Shaping a minibinder for the regulatory protein ArsR

The surface that this binder covers on ArsR, a regulatory protein, combines a small nonpolar patch near the end of the chain, polar side chains from strands and loops, and a helical area where leucines lie among acidic residues. All structures and binding outcomes described here are computed predictions, not laboratory measurements.

Target sequence: MDAITLLKCLGDSTRLRILLLTLEESELCVCELVEALELSQPKISRHLALMKTANLLNDRRQGQWIHYRINDALPKWALNIIDNAAEGYQEELAFDKARLAKMGDRPERVIKCCNND

Starting sequence of the 93-residue binder: SLLTRNHQIILYYWFKYQVARFKRQVEKGGESPELLKDKKKVLRGGVTAIAMALGKKDKLAKKLREEVKKAKTAEELLKIAEKILKKLKEIAQ

Predicted complex (target, then binder):
Amino acid sequence: MDAITLLKCLGDSTRLRILLLTLEESELCVCELVEALELSQPKISRHLALMKTANLLNDRRQGQWIHYRINDALPKWALNIIDNAAEGYQEELAFDKARLAKMGDRPERVIKCCNND
Amino acid sequence: SLLTRNHQIILYYWFKYQVARFKRQVEKGGESPELLKDKKKVLRGGVTAIAMALGKKDKLAKKLREEVKKAKTAEELLKIAEKILKKLKEIAQ
């Protein structure tokens, strides 16, 4: 991870919203992102692929769902930039957070969105 | 009242990364009243995850919820967070 790669990812409003929501919630499923961002799943998936290729996000399959989280192997300087961007973008993120909150909070939201088996 | 194994694993990782972020914020000197209020909400969510797995009347979950309510410092909250994380890990194994 280098600084230009990080800043290029942060310089897109959709990717910034995905990144900061994932940071705030620590881990999110695609269905949660669709609800929060009010964007189509194909569009969100394209941005997730770019962010995964940039090593910003890790994914894991759990049941039939893919979950995304911030890559915790990022160097401290990168995590600090992401944390500071979160602080500076709270008002802009408020609508996304309000939509996500309509699904409930974690842990309860996990049952609604993720496999119940 | 019972979580699937997938739910248990998801909730463990969710809480693990919340604790990791809290630790970074404390390392940067974070201990404002607003931060502490936010982290109490996170820790209550972790306790709720324990209760969802073990039952609403679980004695450990009730004890931890009270500890979260009484905590006044980031250091106290981090100690409680580690207890919650350890239990969520046990549940998710």

The binder's first helix makes most of the contacts, reaching from the target's Gln62 past Ser26 to Asp83. Together with the second helix, it also covers the target's nonpolar Pro107, Val110 and Ile111.

1. What happens on changing Ile10 to Ala in the binder's first helix? The mutant ranks higher and becomes the best design so far. Isoleucine rests against the target's Gln62, His67, Val110 and Cys114, whereas alanine only grazes Glu27, Arg60, Val110 and Asn115. The binder's Trp14 gains contacts with the target's Ser26 and Pro107, although contacts elsewhere are lost. Removing nonpolar bulk from this largely polar spot may let the helix settle better.

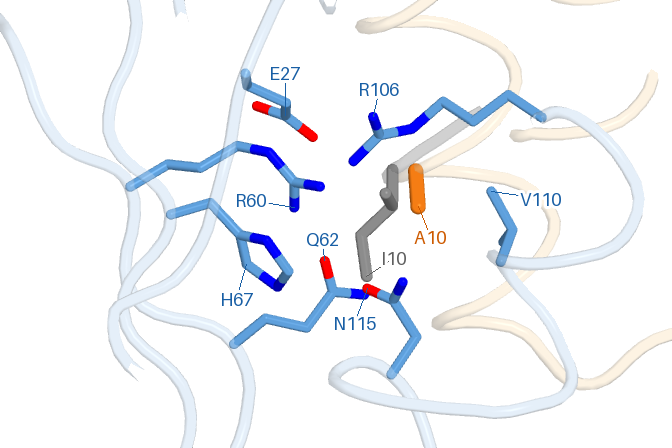
Ile10 to Ala, with the old side chain gray, the new one orange, and target residues including Gln62, His67 and Val110 blue. Throughout, dashed lines are the polar contacts of just the one model drawn; the text goes by what most predictions agree on, which may be fewer bonds.

2. How does Thr48 to Asp fare in the second helix? The ranking is about the same, so the mutation is set aside. Both side chains lie against the target's Pro107, but aspartate brings a negative charge close to the target's Glu108. Keeping the proline contact may be why the change is tolerated.

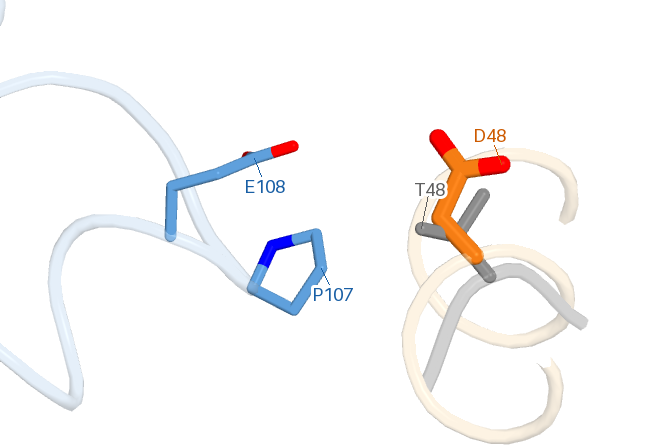
Thr48 to Asp beside the target's Pro107 and Glu108.

3. What about Arg24 to Leu, late in the first helix? This mutant ranks far lower. Arginine touches the target's Leu79 and forms a salt bridge with its Asp83; with leucine, the binder cannot be placed reliably. Leucine has no charge to offer the aspartate, which suggests that the salt bridge matters.

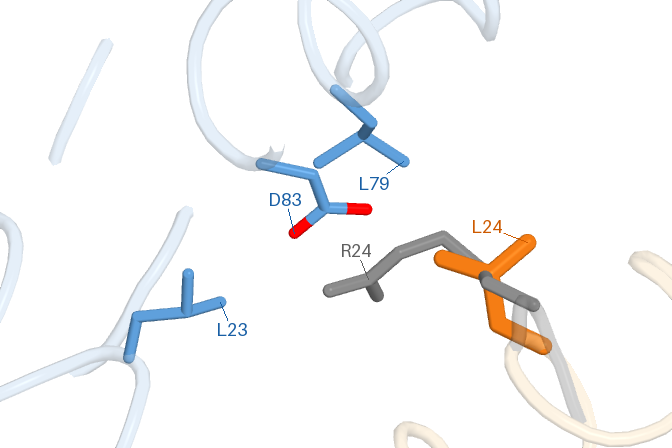
Arg24 to Leu with the target's Leu23, Leu79 and Asp83.

4. What comes of combining Gly45 to Asn, Thr48 to Asp and Glu66 to Lys? The combination ranks higher, and all three are carried forward. In the second helix, glycine hardly reaches the target's Pro107, while asparagine hydrogen-bonds to the target's Asp105 and the backbone of Arg106. The binder's Asp48 stays against the proline, and position 66, in the third helix, has no lasting target contact before or after. Asn45 is a plausible contributor, but no mutant tests it alone.

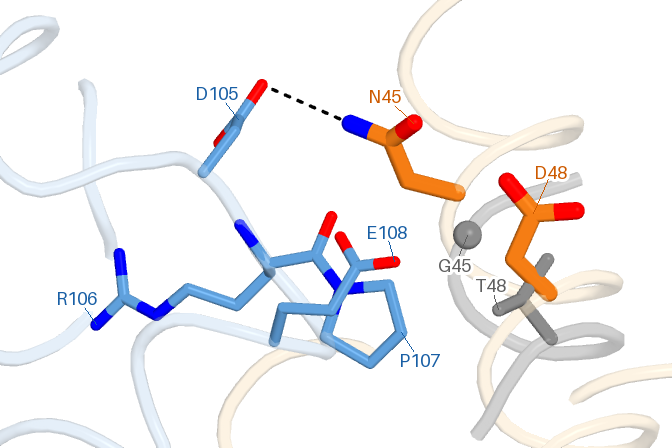
Gly45 to Asn and Thr48 to Asp with the target's Asp105, Arg106, Pro107 and Glu108.

5. Where do Tyr17 to Ser, Gln18 to Leu and Ala49 to Trp leave the design? It ranks far lower, with no dependable bound structure. Beforehand, the binder's Tyr17 hydrogen-bonds to the target's Arg69, its Gln18 to the target's Ser26 and Glu24 backbone, and its Ala49 sits on the target's Pro107. Lost bonds or crowding by tryptophan could be responsible; this mutant cannot separate them.

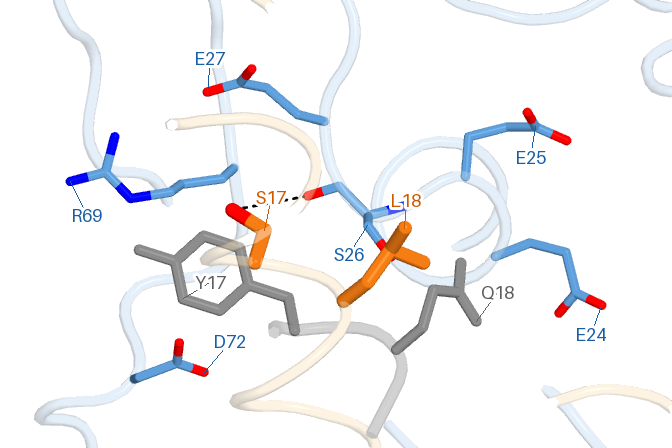
Tyr17 to Ser and Gln18 to Leu near the target's Glu24, Ser26 and Arg69.

6. How does the design respond to His7 to Leu, early in the first helix? It ranks far lower. Histidine nestles against the target's Val110, Ile111 and Asn115, while the mutant's position on the target is uncertain. Leucine might seem suited to the nonpolar neighbors, so the site probably needs histidine's flat ring or polar nitrogens.

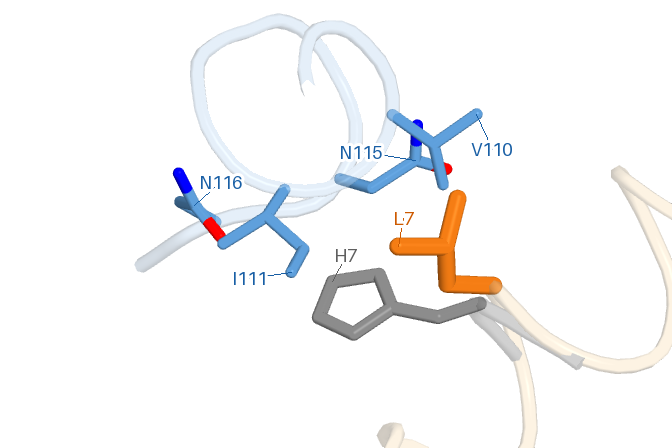
His7 to Leu, overlaid on the earlier design's pose, with the target's Val110, Ile111, Asn115 and Asn116.

7. What does Tyr17 to Gly do in the middle of the first helix? The mutant ranks higher and is kept. Tyrosine's contacts with the target's Arg69 disappear, and glycine only brushes the target's Ser26. Meanwhile, new hydrogen bonds join the binder's Asn6 to the target's Asp117, and the binder's His7 to the target's Cys114 backbone. Glycine usually destabilizes helices, but losing the ring may allow a better fit elsewhere.

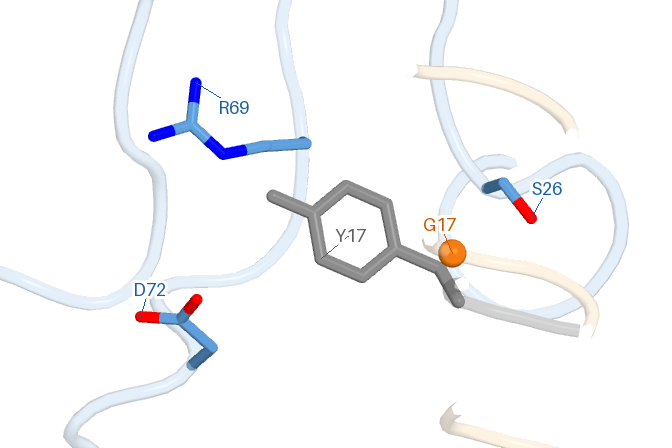
Tyr17 to Gly with the target's Ser26, Arg69 and Asp72.

8. And if the mutation is His7 to Ile? The result ranks far lower than the best design so far. Isoleucine still meets the target's Val110, Ile111 and Cys114, but cannot make histidine's hydrogen bond to the Cys114 backbone. Touching the same neighbors is apparently not enough.

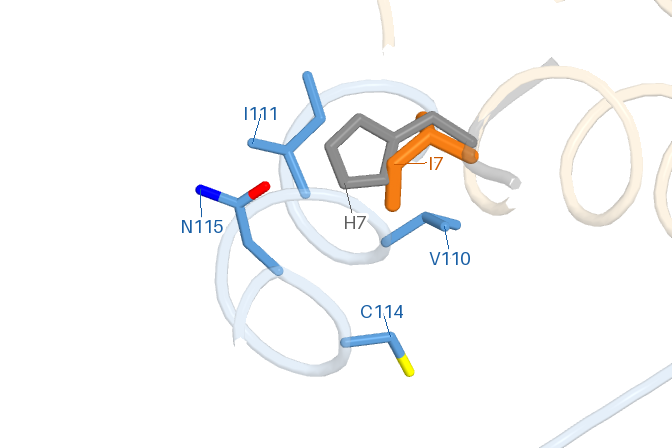
His7 to Ile among the target's Val110, Ile111, Cys114 and Asn115.

9. How does Gln18 to Leu fare by itself? This first-helix mutant ranks higher and becomes the best design so far. Leucine gives up the hydrogen bonds to the target's Glu24 and Ser26 and simply leans on Ser26. The binder's Trp14 regains contact with the target's Pro107, and the binder's His7 switches its hydrogen bond to the target's Asn116. Polar groups must shed water to pair up, so glutamine's bonds may have been worth little.

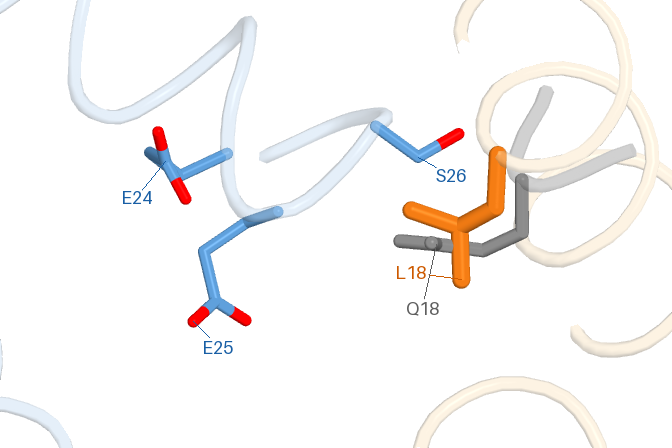
Gln18 to Leu beside the target's Glu24, Glu25 and Ser26.

10. What follows from Trp14 to Asp, Leu18 to Thr and Arg24 to Leu, all in the first helix? The mutant ranks far lower, and no convincing complex emerges. It removes the ring that lies on the target's Arg106 and Pro107, the leucine beside its Ser26 and the charge paired with its Asp83. Arg24 to Leu is damaging alone in mutant 3, so the cost of the other two is unknown.

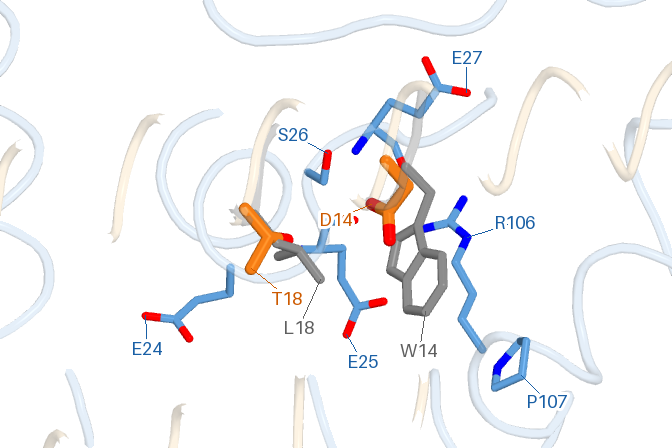
Trp14 to Asp and Leu18 to Thr, overlaid on the earlier design's pose, near the target's Ser26, Arg106 and Pro107.

11. What is the effect of Ala49 to Leu in the second helix? The design ranks far lower. Alanine fits against the target's Pro107, yet the larger leucine holds no consistent target contact. The binder's His7, Leu11 and Trp14 each lose a contact too, as though the extra bulk disturbs the fit. Similar crowding could explain mutant 5, which has tryptophan here.

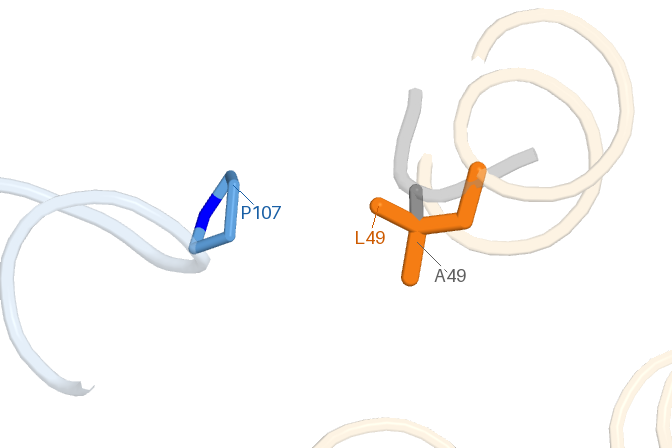
Ala49 to Leu next to the target's Pro107.

12. Back in the first helix, where does Arg21 to Tyr rank? It comes out far lower, without a trustworthy placement on the target. Arginine lies along the target's Leu23 and forms salt bridges with its Glu24 and Asp83. A rigid, neutral ring is probably a poor substitute between these acids.

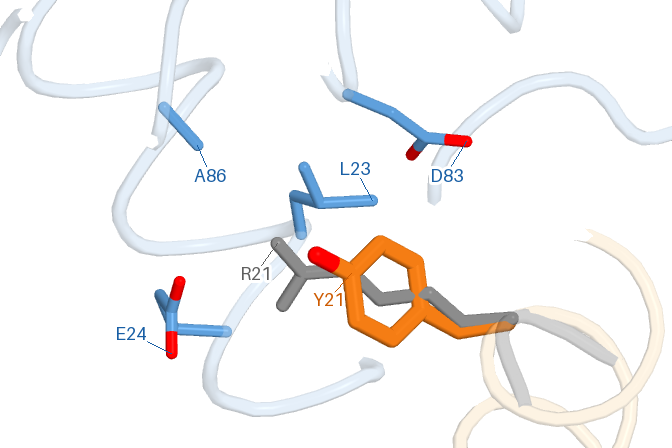
Arg21 to Tyr, overlaid on the earlier design's pose, with the target's Leu23, Glu24, Asp83 and Ala86.

13. How do Asn6 to Thr, His7 to Leu and Arg21 to Met fare together? The mutant ranks far lower, and its contacts cannot be read with confidence. The original residues engage the target's Gln62, its Asn116 region, and its Glu24 and Asp83, respectively. His7 to Leu could suffice for the drop, given mutant 6, though losing arginine's charge may contribute.

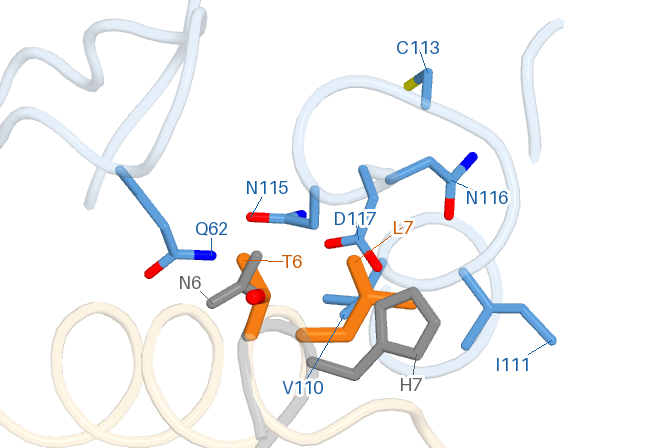
His7 to Leu and Asn6 to Thr, overlaid on the earlier design's pose, near the target's Gln62, Val110, Ile111 and Asn116.

14. What does Ala10 to Asp bring? The ranking is essentially unchanged, and alanine stays. Aspartate replaces alanine's glancing contacts with a salt bridge to the target's Arg60, while the binder's His7 loses its hydrogen bond to the target's Asn116. The gain and loss may cancel.

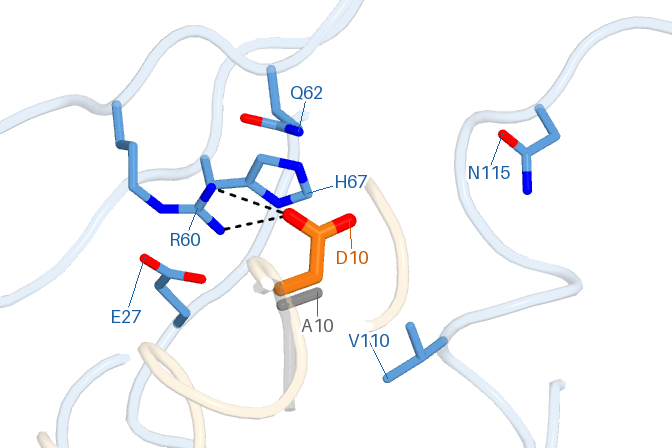
Ala10 to Asp with target residues including Glu27, Arg60 and Gln62.

15. What about Leu11 to Pro in the first helix? It ranks far lower. Leucine covers the target's Pro107 and Val110, whereas the mutant has no clear bound arrangement. Proline lacks the backbone hydrogen that a helix needs, so it may distort the helix as well as remove nonpolar contact.

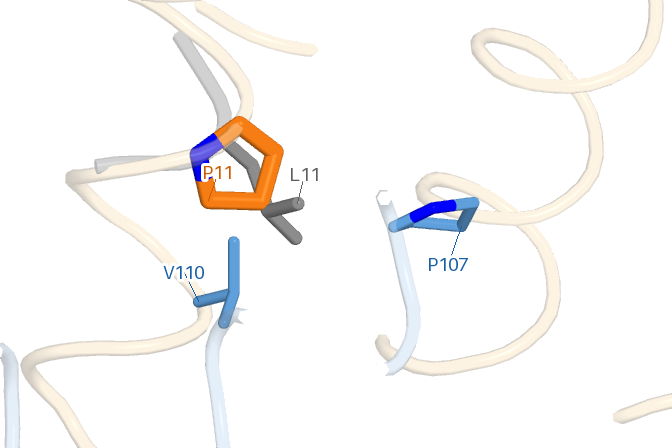
Leu11 to Pro, overlaid on the earlier design's pose, with the target's Pro107 and Val110.

16. With Leu18 now in the binder, how does His7 to Ile fare? Again it ranks far lower. Histidine contacts the target's Val110, Ile111 and Asn115 and hydrogen-bonds to Asn116; of these, isoleucine keeps only Ile111. This reinforces the inference that a purely nonpolar side chain is inadequate here.

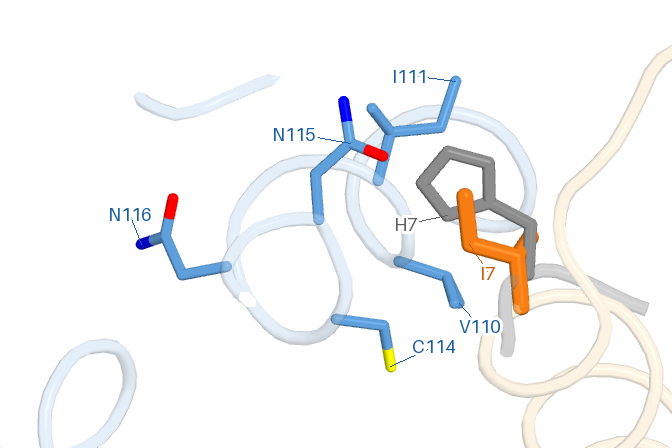
His7 to Ile with the target's Val110, Ile111, Cys114, Asn115 and Asn116.

The best design overall is mutant 9, which ranks far higher than the start and has a confidently predicted interface. It carries Ile10 to Ala, Tyr17 to Gly, Gln18 to Leu, Gly45 to Asn, Thr48 to Asp and Glu66 to Lys.

Final sequence: SLLTRNHQIALYYWFKGLVARFKRQVEKGGESPELLKDKKKVLRNGVDAIAMALGKKDKLAKKLRKEVKKAKTAEELLKIAEKILKKLKEIAQ

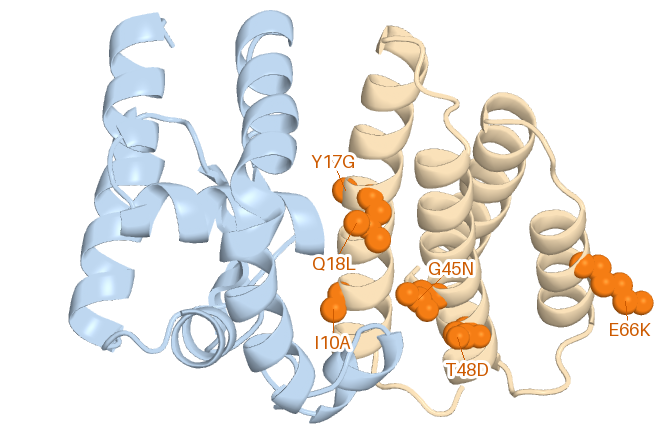
The whole final complex, with the target pale blue, the binder pale orange and side chains that differ from the start as orange spheres.

Against this target, the predictions favor a binder helix held at both ends. At one end, His7 supplies a ring that can both touch the target's Val110 and Ile111 and form a hydrogen bond. At the other, Arg21 and Arg24 offer long, positive side chains to the acidic area around the target's Asp83. The binder's Leu11, Trp14, Ala49 and Met52 surround the target's Pro107 with nonpolar surface, while the binder's Asn6 and Tyr13 meet the target's Gln62 and Arg60.

The predictions also favor small residues at binder positions 10, 17 and 49, and leucine over glutamine at 18; aspartate is tolerated at 10 and 48. They argue against leucine or isoleucine at 7, proline at 11, loss of positive charge at 21 or 24, and added bulk at 49.